Antibody variants against a putative gamma-glutamylcyclotransferase

The target was a putative gamma-glutamylcyclotransferase: MIKLFTYGSLQHDDVQENLFGRVLHGTPERIIGYELKRIQIEEEFGIVHYPVIVETENPADFIDGMVYNVTEKELHQADLYEGMHYKRVEVHLNSNQKAWAYSAADLTHF

The starting binder was this Fv, numbered sequentially along each chain: VH: EVTLKESGPALVKPTQTLTLTCTFSGFTSKSAKVAVGWIRQPPGKALEWLANINRLDFKFYNPSLKNRLTISKDTSKNQVVLTMTNMDPVDTATYYCARTGINYFFVWGQGTMVTVSS VL: DIQMTQSPSSLSASVGDRVTITCLASEDISKELAWYQQKPGKAPKLLIYAADILQSGVPSRFSGSGSGTDYTLTISSLQPEDFATYYCQQGYSPRLTFGGGTKVEIK

Structure prediction before any mutation:
């Protein structure tokens, strides 16, 4: 089983049922040294600011979220759901475990 | 330059099924990636969300109307279709479609008034 | 479902006044909140999303703030064209909900 830290819409039962065909059991978690920023994405209807986590050098910065145990197939489905503007990065949980999270695929477009 | 237009009947009798079509246009014709929601507003009343369909064809419905609503895409026609069964006079409203992203409605159609009466 | 309580239901203000509209969520929505403006006979228009991000083309006199359950739309200097009804909407849950609206009348 693979650990996936989520801070966005993947936390919701409705999304999980659509994406995985099941509701996952999540555990509250926190990642330290990250802040929430926005990236500009050109949509057909204009520029939209999408949330992403960005690593900082400040241990007072944190993001609260949920950790789920997922299969390799489910992780691939999550990659498709997050889309081309996000990539998986490895993060350290406040519990001293490692997990995957989604960050910006291209940080040069802030 | 992205636009949406609602179309459908102006008058529906009680118990009938309402079918509304949202036709969209813009720079690109990649309609399979289009995300659209439907919102209604009874005369003089607040906005009420009905349904969303996202880029991955995930469908989300207002729970209070769940058994009455169906949303789908017709990518060959650049259309999103909403059906609502068992119409009642309380369903009289202006119905809007809107382009959605990250659960917000960025571009709205002009709306179409639907009256439900015998 | 997440209930959105909007206050006041209506208000009157003069041109140049600072106007504040409040939206209260029944649970923490993590700043996933939008504000819309609707003029009589027209479709709504998005003003603000993600609690505080101003939509392109919206005048800078509009601003949003808040976190957790409490959110505020502020118009820093009310203009005649700001006569409208304003709606908040949470986008945290995929089961979207709107507030009841605030009618702003200019006096």
């Amino acid at each position: 089983m693979i650990k996936l830290f989520t801070y966005g819409s993947l936390q919701h039962d409705d999304v999980q049922e659509n994406l995985f065909g099941r509701v996952l059991h999540g555990t509250p978690e926190r990642i330290i040294g990250y802040e929430l920023k926005r990236i500009q994405i050109e949509e057909e209807f204009g520029i939209v600011h999408y949330p992403v986590i960005v690593e900082t050098e400040n241990p007072a910065d944190f993001i609260d979220g949920m950790v789920y145990n997922v299969t390799e197939k489910e992780l691939h489905q999550a990659d498709l759901y997050e889309g081309m503007h996000y990539k998986r990065v490895e993060v350290h949980l406040n519990s001293n475990q490692k997990a995957w999270a989604y960050s910006a695929a291209d940080l040069t477009h802030f | 330059e992205v636009t949406l237009k609602e179309s459908g009947p102006a008058l529906v009798k009680p118990t009938q099924t309402l079918t509304l079509t949202c036709t969209f246009s813009g720079f690109t014709s990649k309609s399979a990636k289009v995300a659209v929601g439907w919102i209604r507003q009874p005369p003089g009343k607040a906005l009420e969300w009905l349904a969303n369909i996202n880029r991955l064809d995930f469908k989300f419905y207002n729970p209070s109307l769940k058994n009455r609503l169906t949303i789908s895409k017709d990518t060959s026609k650049n259309q999103v279709v909403l059906t609502m069964t068992n119409m009642d006079p309380v369903d009289t409203a202006t119905y809007y479609c809107a382009r959605t992203g990250i659960n917000y409605f960025f571009v709205w159609g002009q709306g179409t008034m639907v009256t439900v009466s015998s | 479902d997440i209930q959105m309580t909007q206050s006041p239901s209506s208000l009157s203000a003069s041109v140049g006044d600072r106007v504040t509209i409040t939206c209260l969520a029944s649970e923490d929505i993590s700043k996933e909140l939008a504000w819309y403006q609707q003029k009589p006979g027209k479709a709504p228009k998005l003003l603000i999303y993600a609690a505080d991000i101003l939509q392109s083309g919206v005048p800078s006199r509009f601003s949003g703030s808040g976190s957790g359950t409490d959110y505020t739309l502020t118009i820093s200097s009310l203009q005649p064209e700001d006569f409208a009804t304003y709606y908040c909407q949470q986008g945290y849950s995929p089961r979207l909900t709107f507030g009841g609206g605030t009618k702003v009348e200019i006096k």

Nothing was measured in the laboratory; every structure and outcome here was a computed prediction.

Design 1. Within the starting binder, VH F106→Y and VL S93→L together sharply decreased predicted affinity. In the parent, VH F106 of CDR-H3 lay against the target's F45 and V48, while VL S93 of CDR-L3 only grazed target H12. The variant could not be placed reliably on the target. A hydroxyl may have been unwelcome beside those hydrophobic residues, but either substitution could have been responsible.

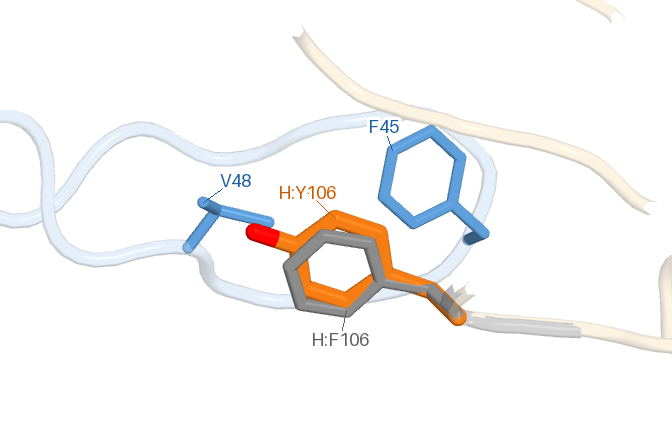
VH F106→Y is overlaid on the parent's pose near F45 and V48, with the old side chain gray, the new one orange and target residues blue. These views use one predicted model apiece and draw its polar contacts as dashes; the text goes by what most predictions agree on, which may be fewer bonds.

Design 2. The VH F60→N variant's predicted grip was far looser than the parent's. This CDR-H2 phenylalanine had covered the target's D14 and V15, and with asparagine no dependable binding arrangement emerged. A small polar amide was probably a poor replacement for a broad ring against that helix.

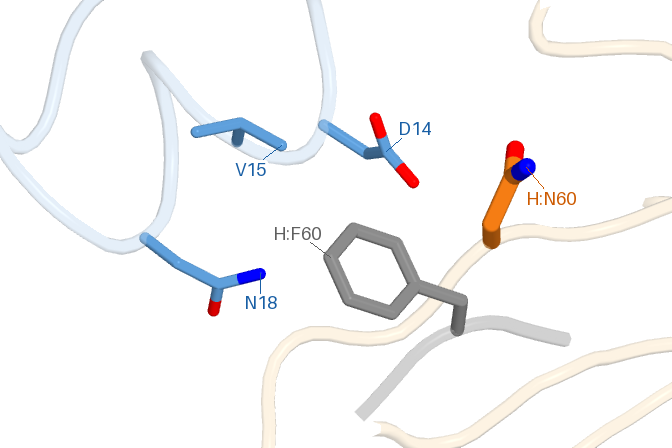
VH F60→N is shown beside target D14, V15 and N18.

Design 3. The sequence containing VH G101→L was predicted to bind more tightly. Glycine in CDR-H3 had scarcely reached the target's F45, whereas leucine rested against both E43 and F45, plausibly filling an empty space. Elsewhere, VH R55 gained a hydrogen bond to the backbone of target L80, and VH I102 lost contact with target V48. This design became the parent.

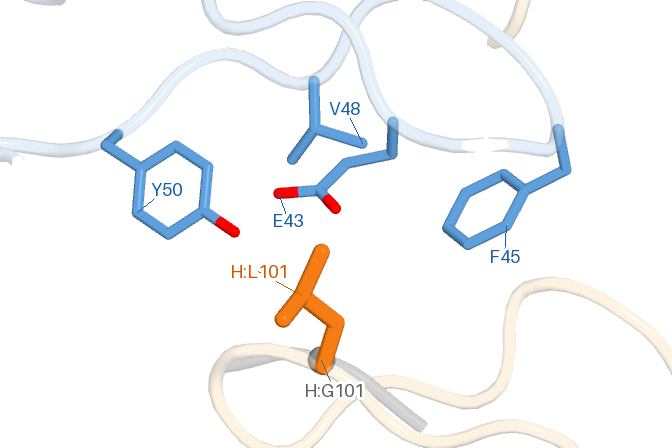
VH G101→L is shown among target E43, F45, V48 and Y50.

Design 4. Within CDR-H3, VH R99→N and VH F106→T did not appreciably alter predicted affinity. Both smaller residues still met the target's F45, although position 106 no longer reached target V48. New contacts, from VH F27 to target F45 and from VH S29 to target E44, may have offset the losses, which included the hydrogen bonds of VH R55. The parent was kept.

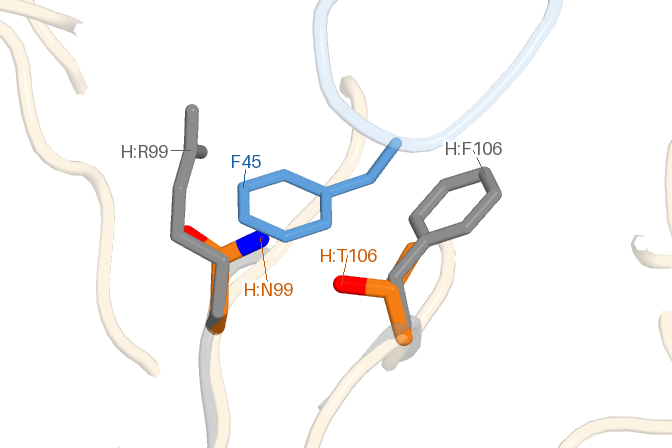
VH R99→N and VH F106→T are shown near target F45, with the parent overlaid on the new pose.

Design 5. The VH F58→A variant's modelled hold was much looser than before. In CDR-H2, the ring had spanned the target's N18, L19 and Y81; alanine merely brushed N18. A methyl group apparently could not fill the space between these helical residues, and new contacts elsewhere did not make up the difference.

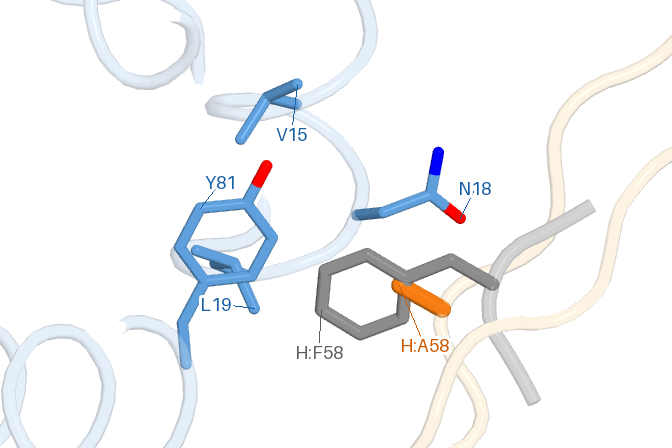
VH F58→A appears with target V15, N18, L19 and Y81.

Design 6. The sequence containing VH R55→L was expected to bind more loosely. This CDR-H2 arginine had hydrogen-bonded to the target's backbone at L80 and Y81. Leucine, whose side chain cannot donate such bonds, made no lasting contact. Their loss may have contributed, although design 4 had shed the same bonds without a net cost.

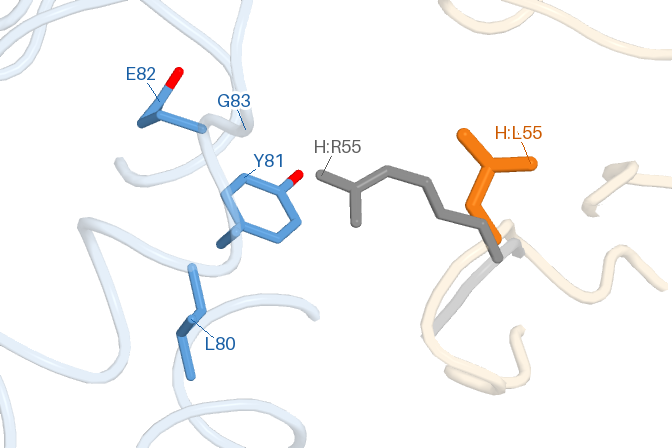
VH R55→L is shown alongside target L80, Y81, E82 and G83.

Design 7. Within CDR-L1, VL S30→N left computed affinity essentially unchanged. Serine had no persistent contact with the target, and asparagine only skimmed its Y7. Exchanging small polar residues at the rim seemed to matter little, and the substitution was not carried forward.

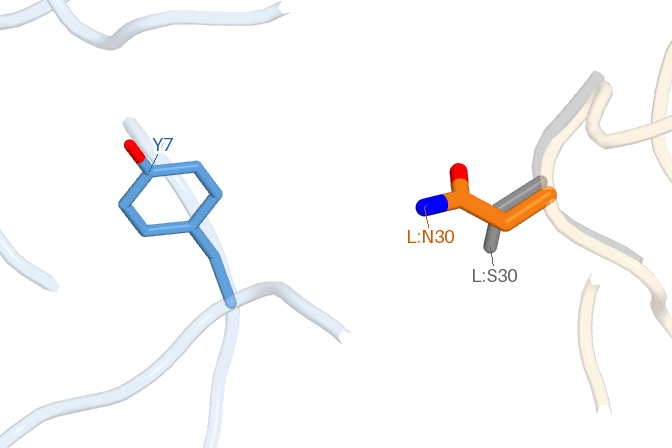
VL S30→N appears near target Y7.

Design 8. With VH L56→I and VL P94→A, the predicted grip was far looser. In CDR-H2, the contact made by position 56 moved from target Y81 to L80. In CDR-L3, proline's packing against target H12 and D14 gave way to a backbone hydrogen bond with D14. Altered side-chain branching or a more flexible loop could have spoiled the fit, but the two effects were not separated.

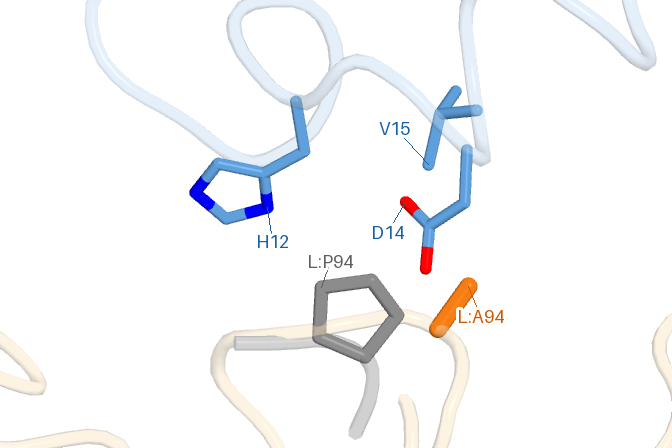
VL P94→A is shown with target H12, D14 and V15.

Design 9. The sequence containing VH F60→W was predicted to bind more loosely. Tryptophan kept the contact with target D14 but lost V15, while VH R55 and VH L56 lost their contacts around target Y81. Taken with design 2, this suggested that the site suited phenylalanine's particular size and shape, which a larger ring could not reproduce.

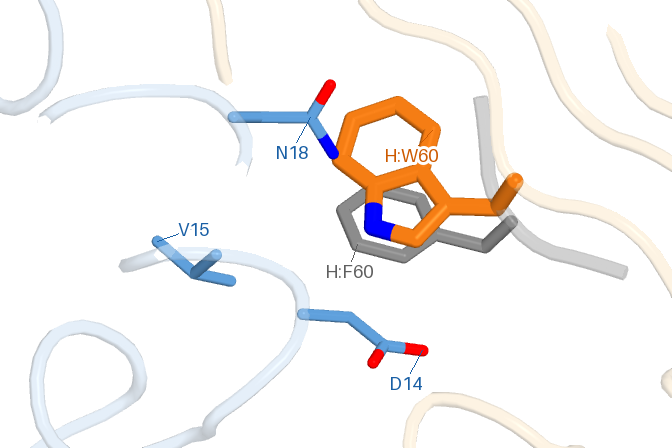
VH F60→W appears beside target D14, V15 and N18.

Design 10. Within the binder, VH A32→P and VH I102→L together increased predicted affinity. Neither residue at position 32, in CDR-H1, touched the target consistently, and both residues at 102, in CDR-H3, lay against target Y50. The contacts therefore did not explain the gain, though proline might have stiffened its loop or leucine fitted more comfortably. Both substitutions passed into the new parent.

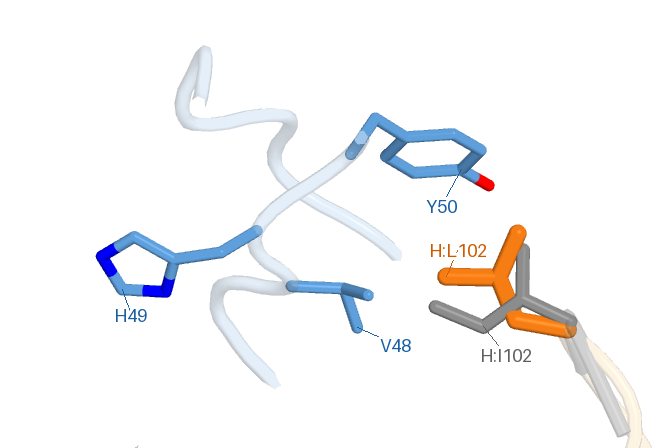
VH I102→L is shown near target V48, H49 and Y50.

Design 11. The VH A35→G variant's computed grip was tighter than before. Neither alanine nor glycine at this CDR-H1 position made sustained contact with the target. Earlier in the loop, however, VH S29 gained hydrogen bonds to target E43 and E44, and VH K30 settled against target M84. Removing a methyl group may have let the loop reposition. VH R55 lost its hydrogen bonds and VH V2 left target F45, yet this design became the parent.

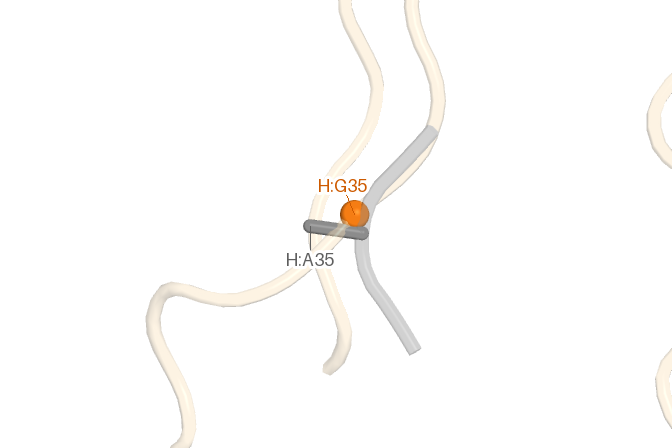
VH A35→G is shown with no target residue close enough to draw.

Design 12. Within CDR-H3, VH R99→H and VH F106→A decreased expected affinity. In this parent, arginine formed a salt bridge with target E44, which histidine replaced with a hydrogen bond. Alanine still touched target F45 but not V48. Design 4 had tolerated substitutions at both positions, but its parent's model lacked that salt bridge, so there may have been more to lose here.

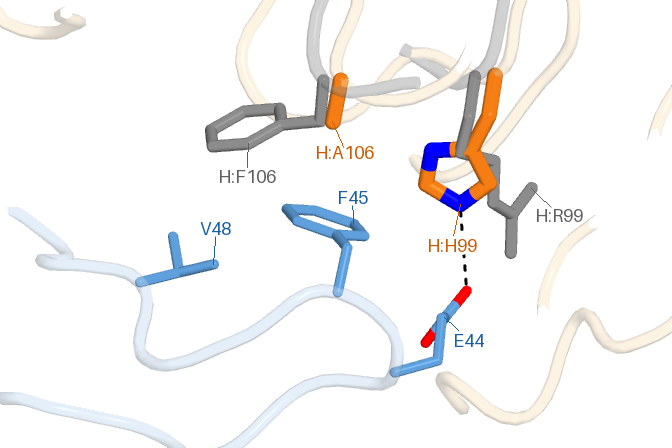
VH R99→H and VH F106→A appear with target E44, F45 and V48.

Design 13. The sequence containing VH P32→F and VL S56→L was modelled as binding more loosely. By now, the proline nestled against target Y81 and G83; phenylalanine met L80 instead. In CDR-L2, position 56 only exchanged glancing contacts with target G46 and I47 for others with F45 and G46. The bulky ring seemed the likelier cause, although it was not tested alone.

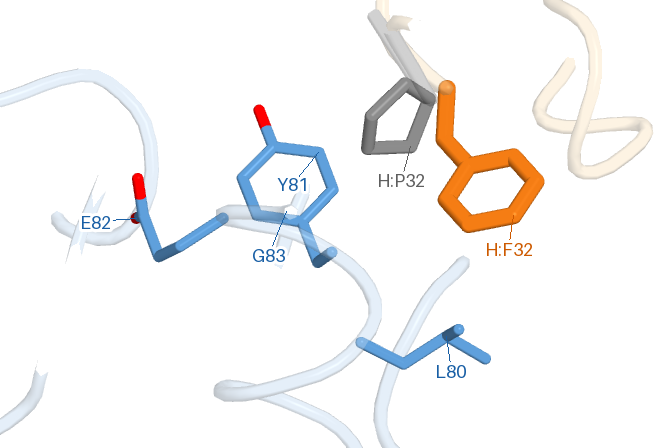
VH P32→F is shown beside target L80, Y81, E82 and G83.

Design 14. The VL R95→F variant's predicted hold was far looser than the parent's. This CDR-L3 arginine had formed a salt bridge with target D14. Phenylalanine still lay against the aspartate but offered no positive charge, which probably accounted for much of the drop. VL P94 also lost contact with D14, and VH K59 lost its backbone hydrogen bond to target N18.

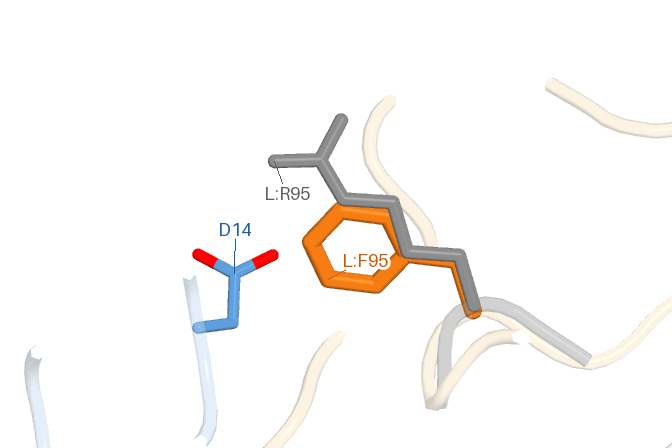
VL R95→F appears next to target D14.

Design 15. Within the binder, VH R99→Y and VH L101→I lowered computed affinity. Isoleucine retained leucine's contacts with target E43, F45, V48 and Y50. Tyrosine stayed against F45 but traded the E44 salt bridge for a hydrogen bond and packing. As in design 12, the lost charge was a plausible cause, though isoleucine's different shape could also have mattered.

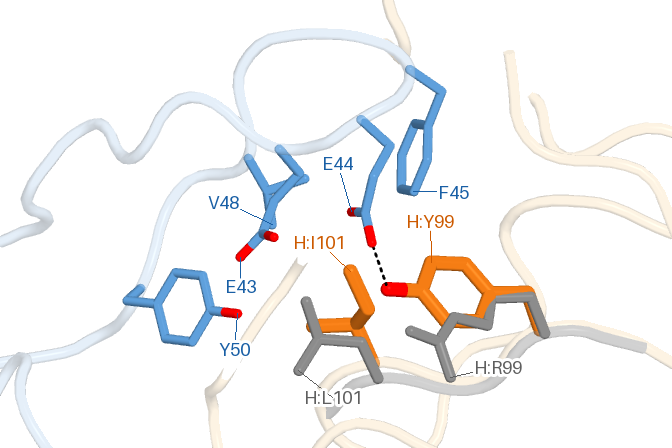
VH R99→Y and VH L101→I are shown among target E43, E44, F45, V48 and Y50.

Design 16. The sequence containing VL S56→M was predicted to bind about as tightly as the parent. Serine had only brushed target G46 and I47; methionine made fuller contact with G46, while VL Q55 lost its hydrogen bond to the backbone of target F45. These changes may have cancelled out, and the parent was retained.

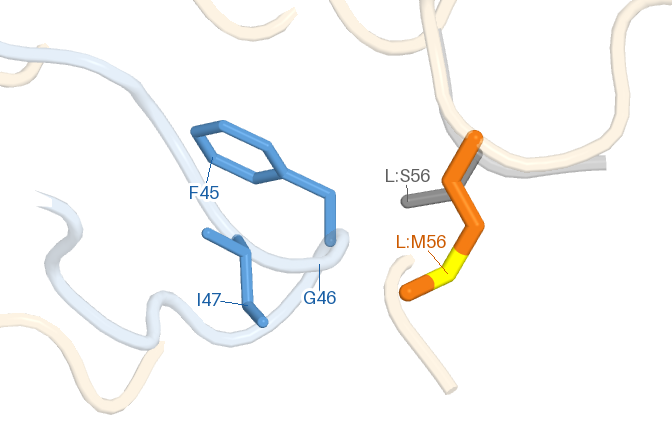
VL S56→M appears alongside target F45, G46 and I47.

Design 11 ranked best overall, with predicted binding far better than that of the starting antibody and a confidently modelled interface. It carried A32→P, A35→G, G101→L and I102→L, all in VH.

Its sequence was: VH: EVTLKESGPALVKPTQTLTLTCTFSGFTSKSPKVGVGWIRQPPGKALEWLANINRLDFKFYNPSLKNRLTISKDTSKNQVVLTMTNMDPVDTATYYCARTLLNYFFVWGQGTMVTVSS VL: DIQMTQSPSSLSASVGDRVTITCLASEDISKELAWYQQKPGKAPKLLIYAADILQSGVPSRFSGSGSGTDYTLTISSLQPEDFATYYCQQGYSPRLTFGGGTKVEIK

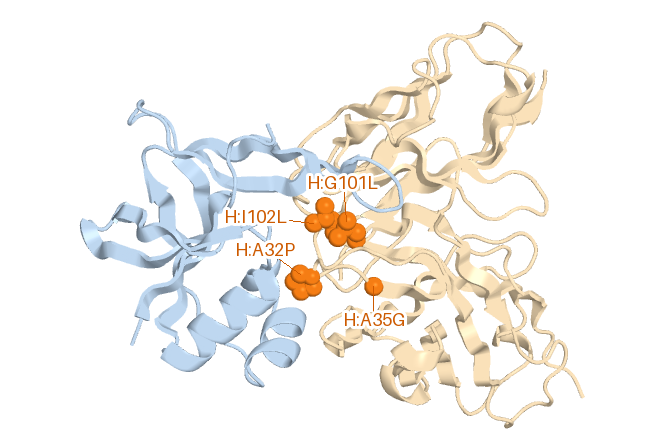
The final complex is shown with the target pale blue, the binder pale orange and the side chains that differ from the start as orange spheres.

So what did this target want from a binder? The predictions favored well-fitted hydrophobic side chains on two surfaces. Against the target's helices, they favored phenylalanines at VH 58 and VH 60, covering V15, N18, L19 and Y81. Against its F45, V48 and Y50, they favored leucine at VH 101, accompanied by VH L102 and VH F106. They also favored arginine at VL 95 opposite target D14 and, less conclusively, at VH 99 opposite target E44. In CDR-H1, glycine at VH 35 appeared to help indirectly, while proline at VH 32 shared its credit with VH L102.

The predictions argued against shrinking VH F58, making VH F60 either small and polar or bulkier, and replacing VL R95 or VH R55 with a hydrophobic residue. Paired substitutions also suggested caution at VH L56 and VL P94. Larger side chains at VL 30 and VL 56, on the rim, brought no predicted benefit.